The starting design is a 126-residue nanobody (VHH) modelled against an AprI/Inh family metalloprotease inhibitor from Alphaproteobacteria. Every structure and outcome described here is a computational prediction, not a measurement.

Target sequence: MKRLVLAFLAIATPAMAADKLAPPSKVQTMWGDVAVMNAKDEDPCSVTLFDDKVPGGYRITQYDGCDKAYPVMAKVKAWRVYTDGQMSFADSKGKDLIRFKGKEYHYFAIKKVDGIAKIYSAQEVAE

Starting design: QVQLQESGGGLVQAGGSLRLSCAASGSIKRIFAAGWYRQAPGKEREFVAGILSSGKTKYADSVKGRFTISRDNAKNTVYLQMNSLKPEDTAVYYCAVLAFVPADPSSGRLRLAKYWGQGTQVTVSS

In silico complex, binder last:
Amino acid sequence: MKRLVLAFLAIATPAMAADKLAPPSKVQTMWGDVAVMNAKDEDPCSVTLFDDKVPGGYRITQYDGCDKAYPVMAKVKAWRVYTDGQMSFADSKGKDLIRFKGKEYHYFAIKKVDGIAKIYSAQEVAE
Amino acid sequence: QVQLQESGGGLVQAGGSLRLSCAASGSIKRIFAAGWYRQAPGKEREFVAGILSSGKTKYADSVKGRFTISRDNAKNTVYLQMNSLKPEDTAVYYCAVLAFVPADPSSGRLRLAKYWGQGTQVTVSS
């Protein structure tokens, strides 16, 4: 009696290189003043994105009651950009709290947190 | 409802100066960002200058050192000081504003909206 030996081919999974950090110059259109809003473009608040380093990434300051409108923003201490051009808001340990994808002046939450759907650059007036 | 009104255009000799104004009227909570654009006959609209709520400014290379953008938040007005004007600056000048405005007349909720002015003609004779 012949034994059938099923050889499982190991499928090499793609390397997860997309999670490497990049400098703020990767998203120059998003530097400076950015509006944070929901899917209806309502309840906007603003942040300023800086290029000086802080624990967790780069310095972010918040205005217009971001943490009242969007409770997750109370935990946000830094912003980051990745080599694939995605952006995140993170805590002081560099843990992503919300992640965005987009291009130029308009980035969208990959998964909404507290209703945050969009971040739009004030530099859009240069568009 | 918000309207933008440009003013201060006109005819000027090369080397002269003009100051454009963009006055916002209606229910605006705050101007988030503002910019000036221009369109010459037969050309596409192009960016001229922008100013952010932080006060940071940005200029097209063709106007750097000659034009200055500024704002007066108390008047909801944006300005473009144009010095050393050239015939190539001849265009209709438009302002655009990103603003936080009421989402509807009776709610306290805001939305982000973009508005365009109607334009003002600037003509620079050689």

Numbering runs sequentially along each chain, not by an antibody scheme. In the binder's CDR1, F32 lies across target strand residues D33, V34, A35 and S46, and R30 forms a salt bridge with target D64. In CDR2, S53 and S54 hydrogen-bond to target D33. Framework residues Y37 and F47 cradle the target's A122–A126 helix, while CDR3 follows its acidic D41–P44 loop. Each trial applies one or more swaps to the template, meaning the best design so far.

Q: Say whether A113K raises predicted binding.

A: It doesn't; predicted binding falls, and the starting design remains the template. Neither alanine nor lysine at this CDR3 position makes a steady contact with the target, so the contacts don't explain the loss.

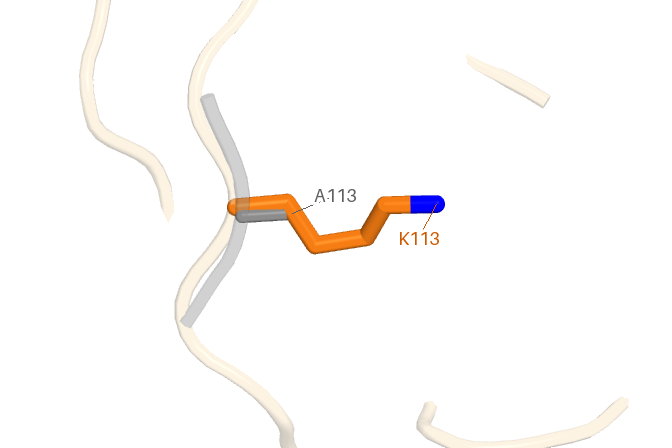
A113K is shown with the old side chain gray and the new one orange; target residues, blue in close-ups, are too distant to appear here. These views use one predicted model apiece and draw its polar contacts as dashes; the description keeps to bonds found in a majority of the models.

Q: With K58N and A103I together, does the binder become less sticky toward the target?

A: No, it is predicted to become stickier, and both swaps enter the template. In CDR2, K58 rests against target A126, whereas N58 hydrogen-bonds to that residue's backbone, a job suited to a short amide. In CDR3, I103 keeps alanine's contact with target E42 using a larger side chain. Binder L52 also gains contact with target A126. Neither swap can be credited alone.

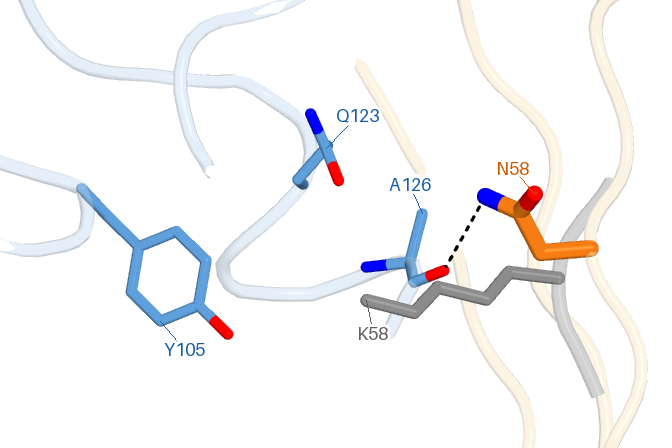
K58N is shown with target Y105, Q123 and A126.

Q: Estimate whether R109M improves, impairs, or maintains binding.

A: It is predicted to impair binding severely and is dropped. R109 in CDR3 forms salt bridges with target E42 and D43. Methionine still leans on E42 but has no charge to offer this acidic loop, which probably accounts for the loss.

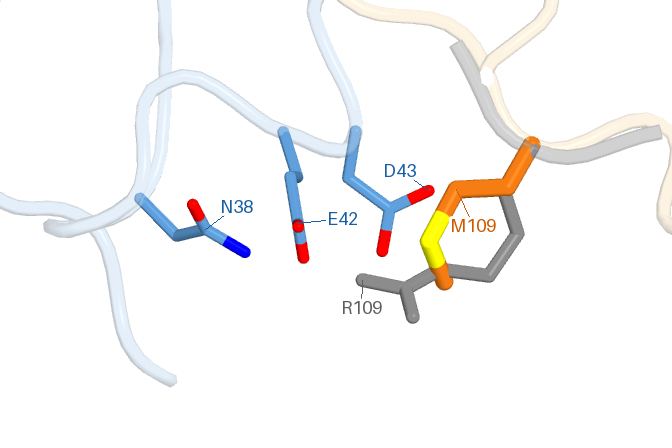
R109M is shown with target N38, E42 and D43.

Q: Do L98Y and L110K together make the binder–target association less stable?

A: Yes, the modelled association becomes far less stable, and neither CDR3 swap is kept. Y98 retains leucine's contact with target V125 and adds a hydrogen bond to target E124. K110 preserves the backbone hydrogen bond with target D43 and the contact with P44. Elsewhere, binder L52 and N58 lose their contacts with target A126, and binder R111 leaves target E42. The bulkier tyrosine may nudge the interface out of place, but its effect is not isolated.

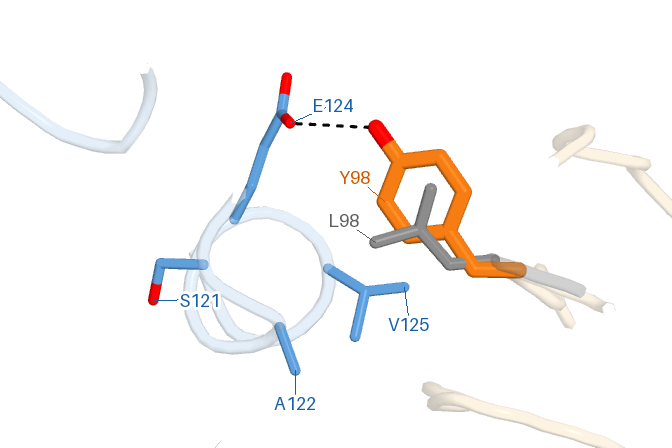
L98Y is shown with target S121, A122, E124 and V125.

Q: Does the F32W variant enhance binding to the target?

A: Yes, it enhances predicted binding and becomes the template. Like phenylalanine, this CDR1 tryptophan covers target D33, V34, A35 and A122, but it also reaches Y120 and hydrogen-bonds to S46. A broader ring with an NH donor seems to suit this surface, even though binder R30 loses a hydrogen bond to target S46 and binder S53 loses its backbone bond to target D33.

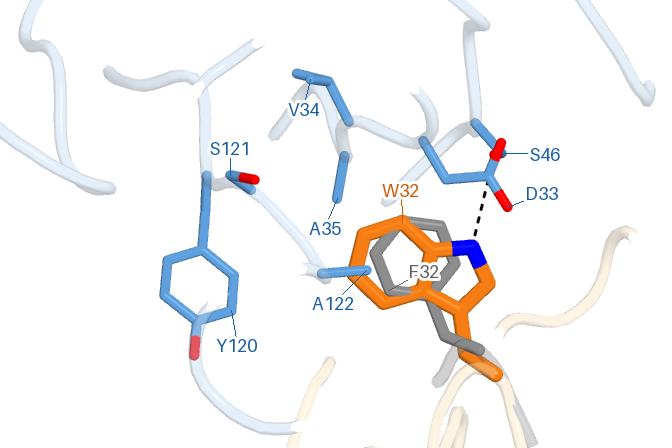
F32W is shown with target D33, V34, A35, S46, Y120 and A122.

Q: Could L112S give the binder a tighter hold on the target?

A: No, the predicted hold is much looser, so leucine stays. L112 in CDR3 nestles against target M37 and Y120. Serine keeps M37 and the backbone hydrogen bond with target D41, but trades Y120 for P44. Binder F100 gains target A35, while binder W32 loses its contact with target D33 and its bond to S46. A small polar group is probably a poor partner for the methionine and tyrosine here.

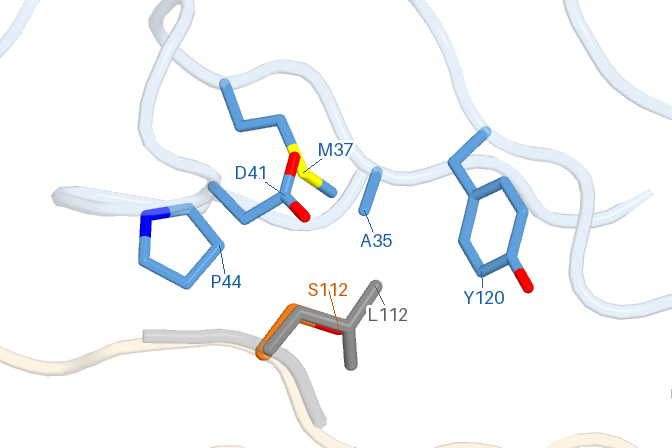
L112S is shown with target A35, M37, D41, P44 and Y120.

Q: Say whether L98E raises predicted binding.

A: It doesn't; it lowers predicted binding and is set aside. Binder L98 touches target Y120, A122 and V125. Glutamate loses A122 but hydrogen-bonds to Y120, and binder S53 regains its backbone bond to target D33. The new bonds probably cannot repay the cost of placing a charge in a largely nonpolar patch.

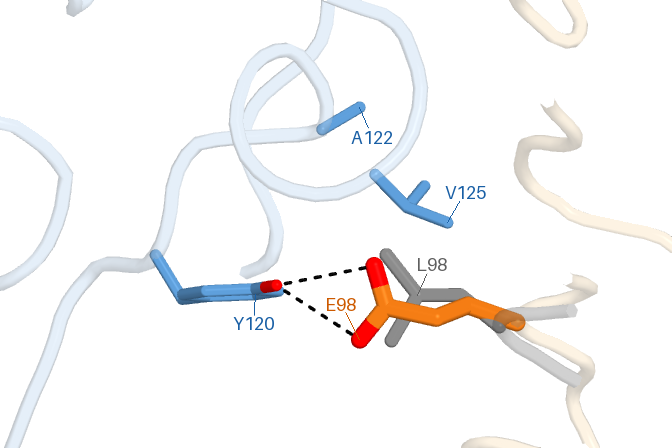
L98E is shown with target Y120, A122 and V125.

Q: With L112A, does the binder become less sticky toward the target?

A: Yes, it is predicted to be less sticky, and the template stands. Alanine keeps the contact with target M37 and the backbone bond with D41 but no longer reaches Y120. Binder W32 again loses its links to target D33 and S46, although binder K56 and F100 gain target W31 and A35, respectively. The penalty is milder than with serine, suggesting that both size and nonpolar character matter.

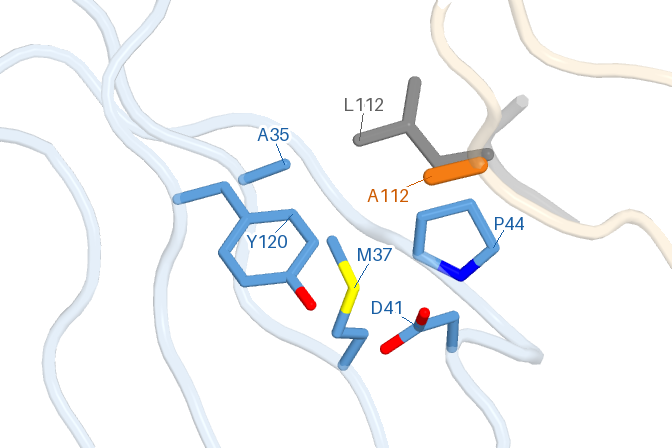
L112A is shown with target A35, M37, D41, P44 and Y120.

Q: Estimate whether G35P improves, impairs, or maintains binding.

A: It is expected to impair binding greatly and is discarded. G35 in CDR1 only grazes target V125. With proline, the binder adopts a different pose, in which this residue brushes target D33 and Y63. Proline restricts the backbone and removes its NH, so it may distort the nanobody's binding face.

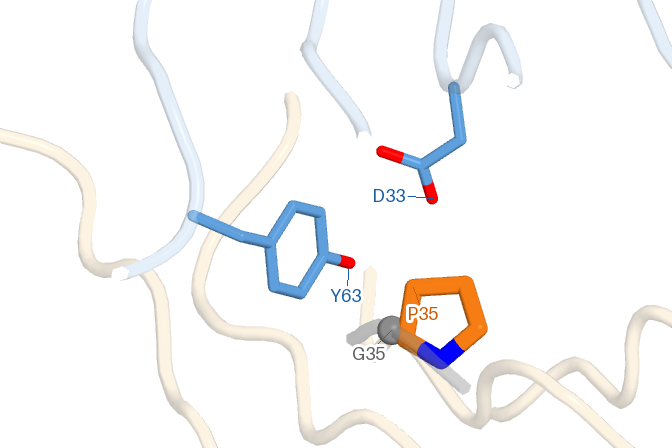
G35P is shown with target D33 and Y63, the old binder laid onto the new pose.

Q: Does L52H make the binder–target association less stable?

A: No, the modelled association becomes more stable, and H52 joins the template. Leucine at this CDR2 position sits against target D33, A122 and A126. Histidine gives up A126 but adds hydrogen bonds to the backbones of target D33 and E127. Binder S53 regains its backbone bond to target D33 and binder N58 meets target E127, while binder W32 loses target Y120. The ring's two nitrogens plausibly let it bridge polar groups that leucine cannot bond to.

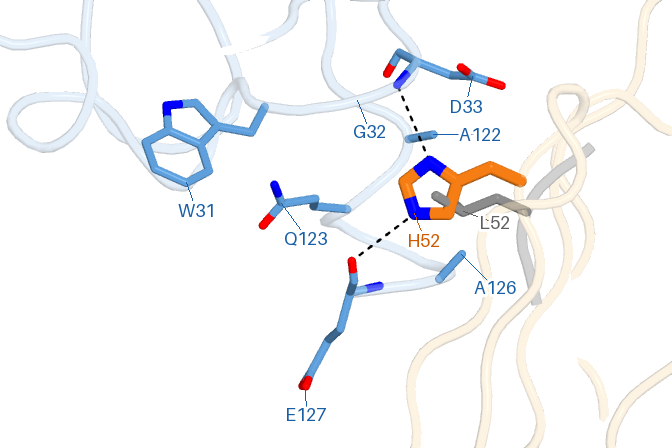
L52H is shown with target D33, A122, Q123, A126 and E127.

Q: Does the G50L variant enhance binding to the target?

A: No, it sharply reduces predicted binding, so glycine stays. G50 in CDR2 lies just within reach of target A126. The leucine variant cannot be placed reliably on the target, so its contacts are unknown. There may be too little room for a large side chain beside the target's helix.

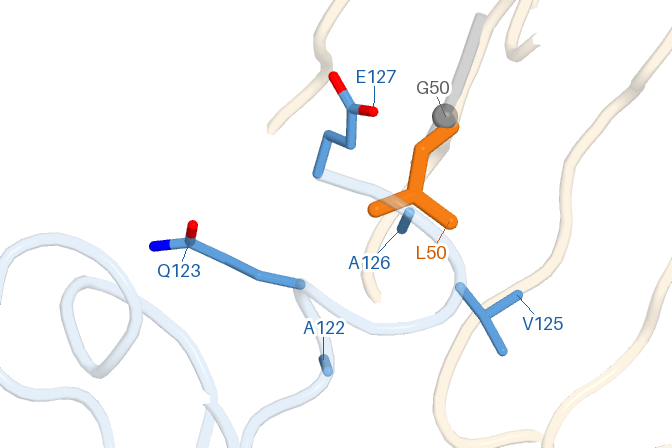
G50L is laid onto the earlier design's pose, with target A122, Q123, V125, A126 and E127.

Q: Could W32F and P102D together give the binder a tighter hold?

A: No, the predicted hold stays similar, and the template is unchanged. Binder F32 still covers target D33, V34, A35 and A122 but lacks tryptophan's contacts with S46 and S121. CDR3 position 102 has no lasting target contact before or after. Given the earlier gain from F32W, either tryptophan matters less in this template or D102 compensates; the trial cannot tell which.

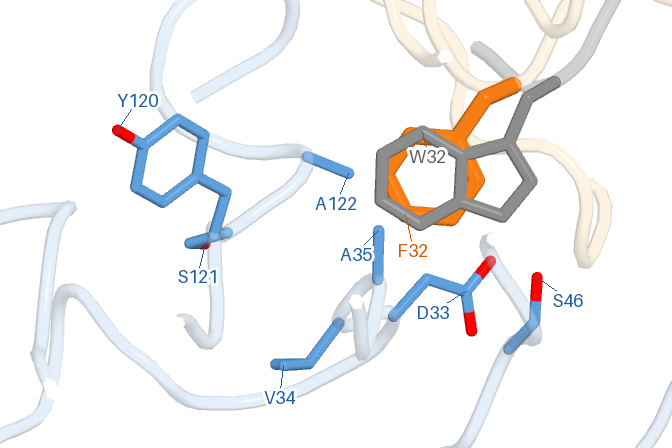
W32F is shown with target D33, V34, A35, S46, S121 and A122.

Q: Say whether G50A and R109G together raise predicted binding.

A: They don't; predicted binding falls steeply, and both are dropped. Binder position 50 shifts its faint contact from target A126 to V125. Binder G109 loses arginine's salt bridges to target E42 and D43, merely skimming D43. Binder Y37 gains hydrogen bonds to the backbones of target A126 and E127, but binder F47 and N58 stop resting against E127, and binder H52 loses its bond to target D33. The lost charge is a likely cause, given R109M, though A50 may contribute.

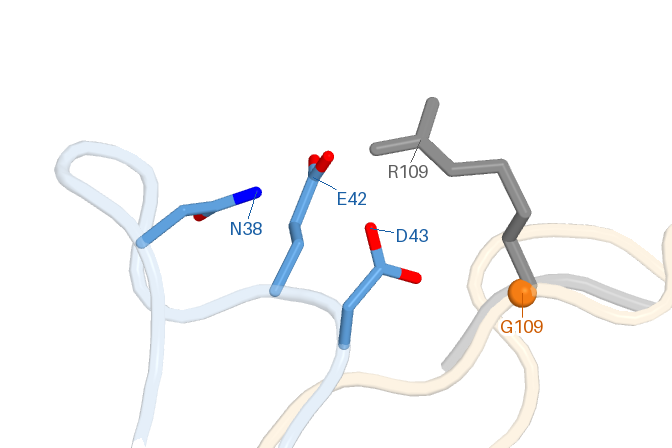
R109G is shown with target N38, E42 and D43.

Q: With W32I, does the binder become less sticky toward the target?

A: Yes, it is predicted to be far less sticky, so tryptophan stays. Isoleucine gives up the broad coverage of the target's strands and the hydrogen bond to S46, only glancing off D33 and A122. Binder H52, L98 and F100 pick up target Q123, A122 and C45, respectively, without making up for it. Since phenylalanine also covers this surface, a flat aromatic ring appears to be the main requirement.

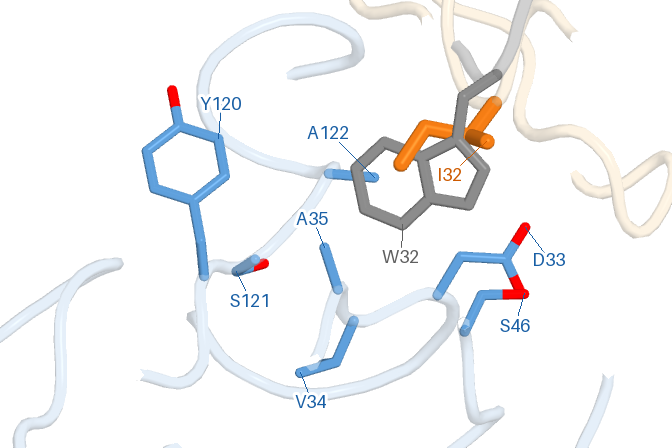
W32I is shown with target D33, V34, A35, S46, S121 and A122.

Q: Estimate whether L98H improves, impairs, or maintains binding.

A: It is predicted to impair binding and is not kept. Binder L98 fits against target Y120 and V125, whereas histidine leaves both and scarcely reaches target E124. As with glutamate, a more polar residue seems to suit this patch less well than leucine.

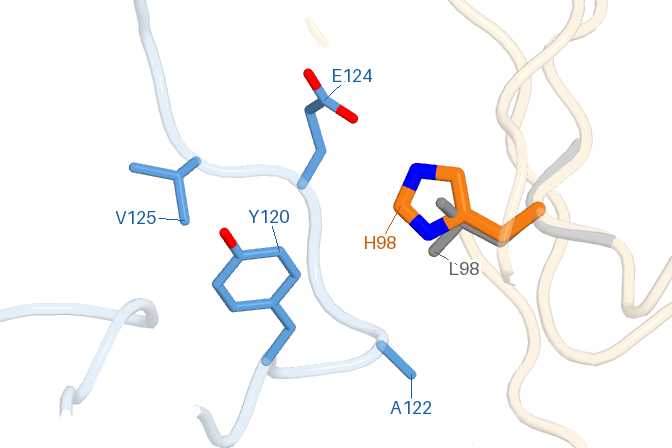
L98H is shown with target Y120, A122, E124 and V125.

Q: Do R30K and A34D together make the binder–target association less stable?

A: Yes, the computed association is far less stable, and the template stands. In CDR1, R30 forms a salt bridge with target D64, and A34 lightly brushes target V125 and A126. The variant has no dependable pose from which to read contacts. Lysine keeps the positive charge, so an aspartate in a probably sheltered position is the stronger suspect, but neither swap is tested alone.

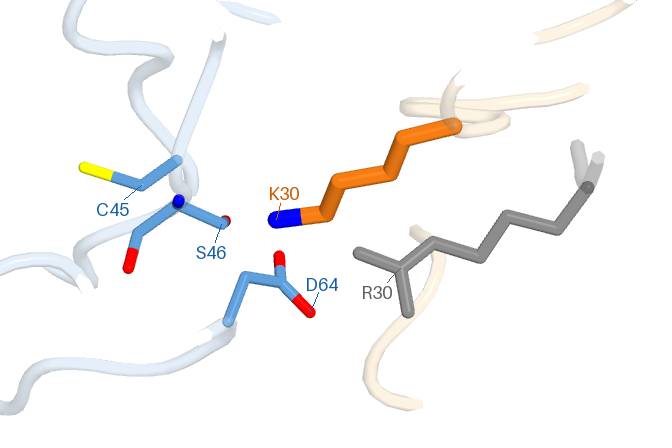
R30K is laid onto the earlier design's pose, with target C45, S46 and D64.

Q: Does the R111H variant enhance binding to the target?

A: No, predicted binding is essentially unaltered, and the template keeps arginine. Both side chains at this CDR3 position lie against target E42. Unlike binder R109, R111 forms no salt bridge, which may be why its charge is dispensable.

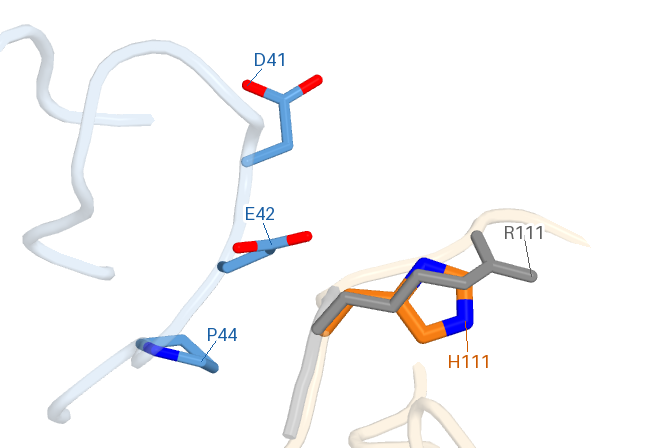
R111H is shown with target D41, E42 and P44.

Q: Could K56Q give the binder a tighter hold on the target?

A: No, the predicted hold is much looser, so lysine stays. K56 in CDR2 makes only marginal contact with target W31, G32, Q123 and E127. With glutamine the binder sits differently, bringing Q56 against target Y63 and D64. The positive charge may help orient the binder on this acidic surface, but such faint contacts don't explain so large a loss.

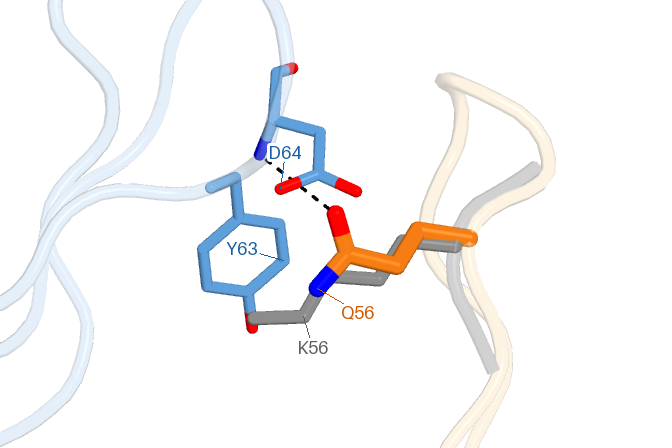
K56Q is shown with target Y63 and D64, the old binder laid onto the new pose.

The best design overall carries F32W, L52H, K58N and A103I. Its predicted binding is far better than that of the starting design, and its interface is modelled with confidence.

Final design: QVQLQESGGGLVQAGGSLRLSCAASGSIKRIWAAGWYRQAPGKEREFVAGIHSSGKTNYADSVKGRFTISRDNAKNTVYLQMNSLKPEDTAVYYCAVLAFVPIDPSSGRLRLAKYWGQGTQVTVSS

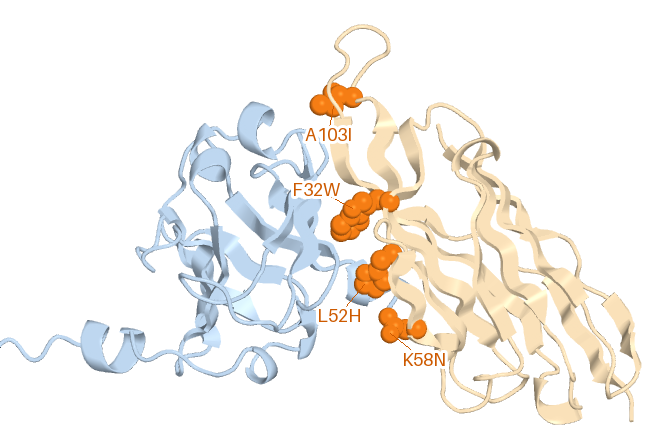
The whole final complex is shown with the target pale blue, the binder pale orange and the side chains that differ from the start as orange spheres.

Against this target, the predictions favor an aromatic ring at binder position 32 to cover the D33–A35 strand, with tryptophan also bonding to target S46. In CDR2 they favor side chains that hydrogen-bond to the target's backbone: H52 and perhaps N58, whose benefit is seen only together with I103. Along the target's acidic loop they favor a positive charge at binder position 109, supported by backbone bonds from binder L110 and L112. Leucine is the preferred residue among those tried at binder positions 98 and 112, facing target M37, Y120 and V125. Binder Y37 and F47 hold the target's C-terminal end and binder R30 pairs with target D64, though none is tested alone.

The predictions argue against removing the charge of binder R109 or K56, shrinking L112, putting polar residues in place of L98, or giving up the ring at position 32. They also disfavor proline at binder position 35 and bulk at position 50, where glycine is best retained even though it hardly meets the target.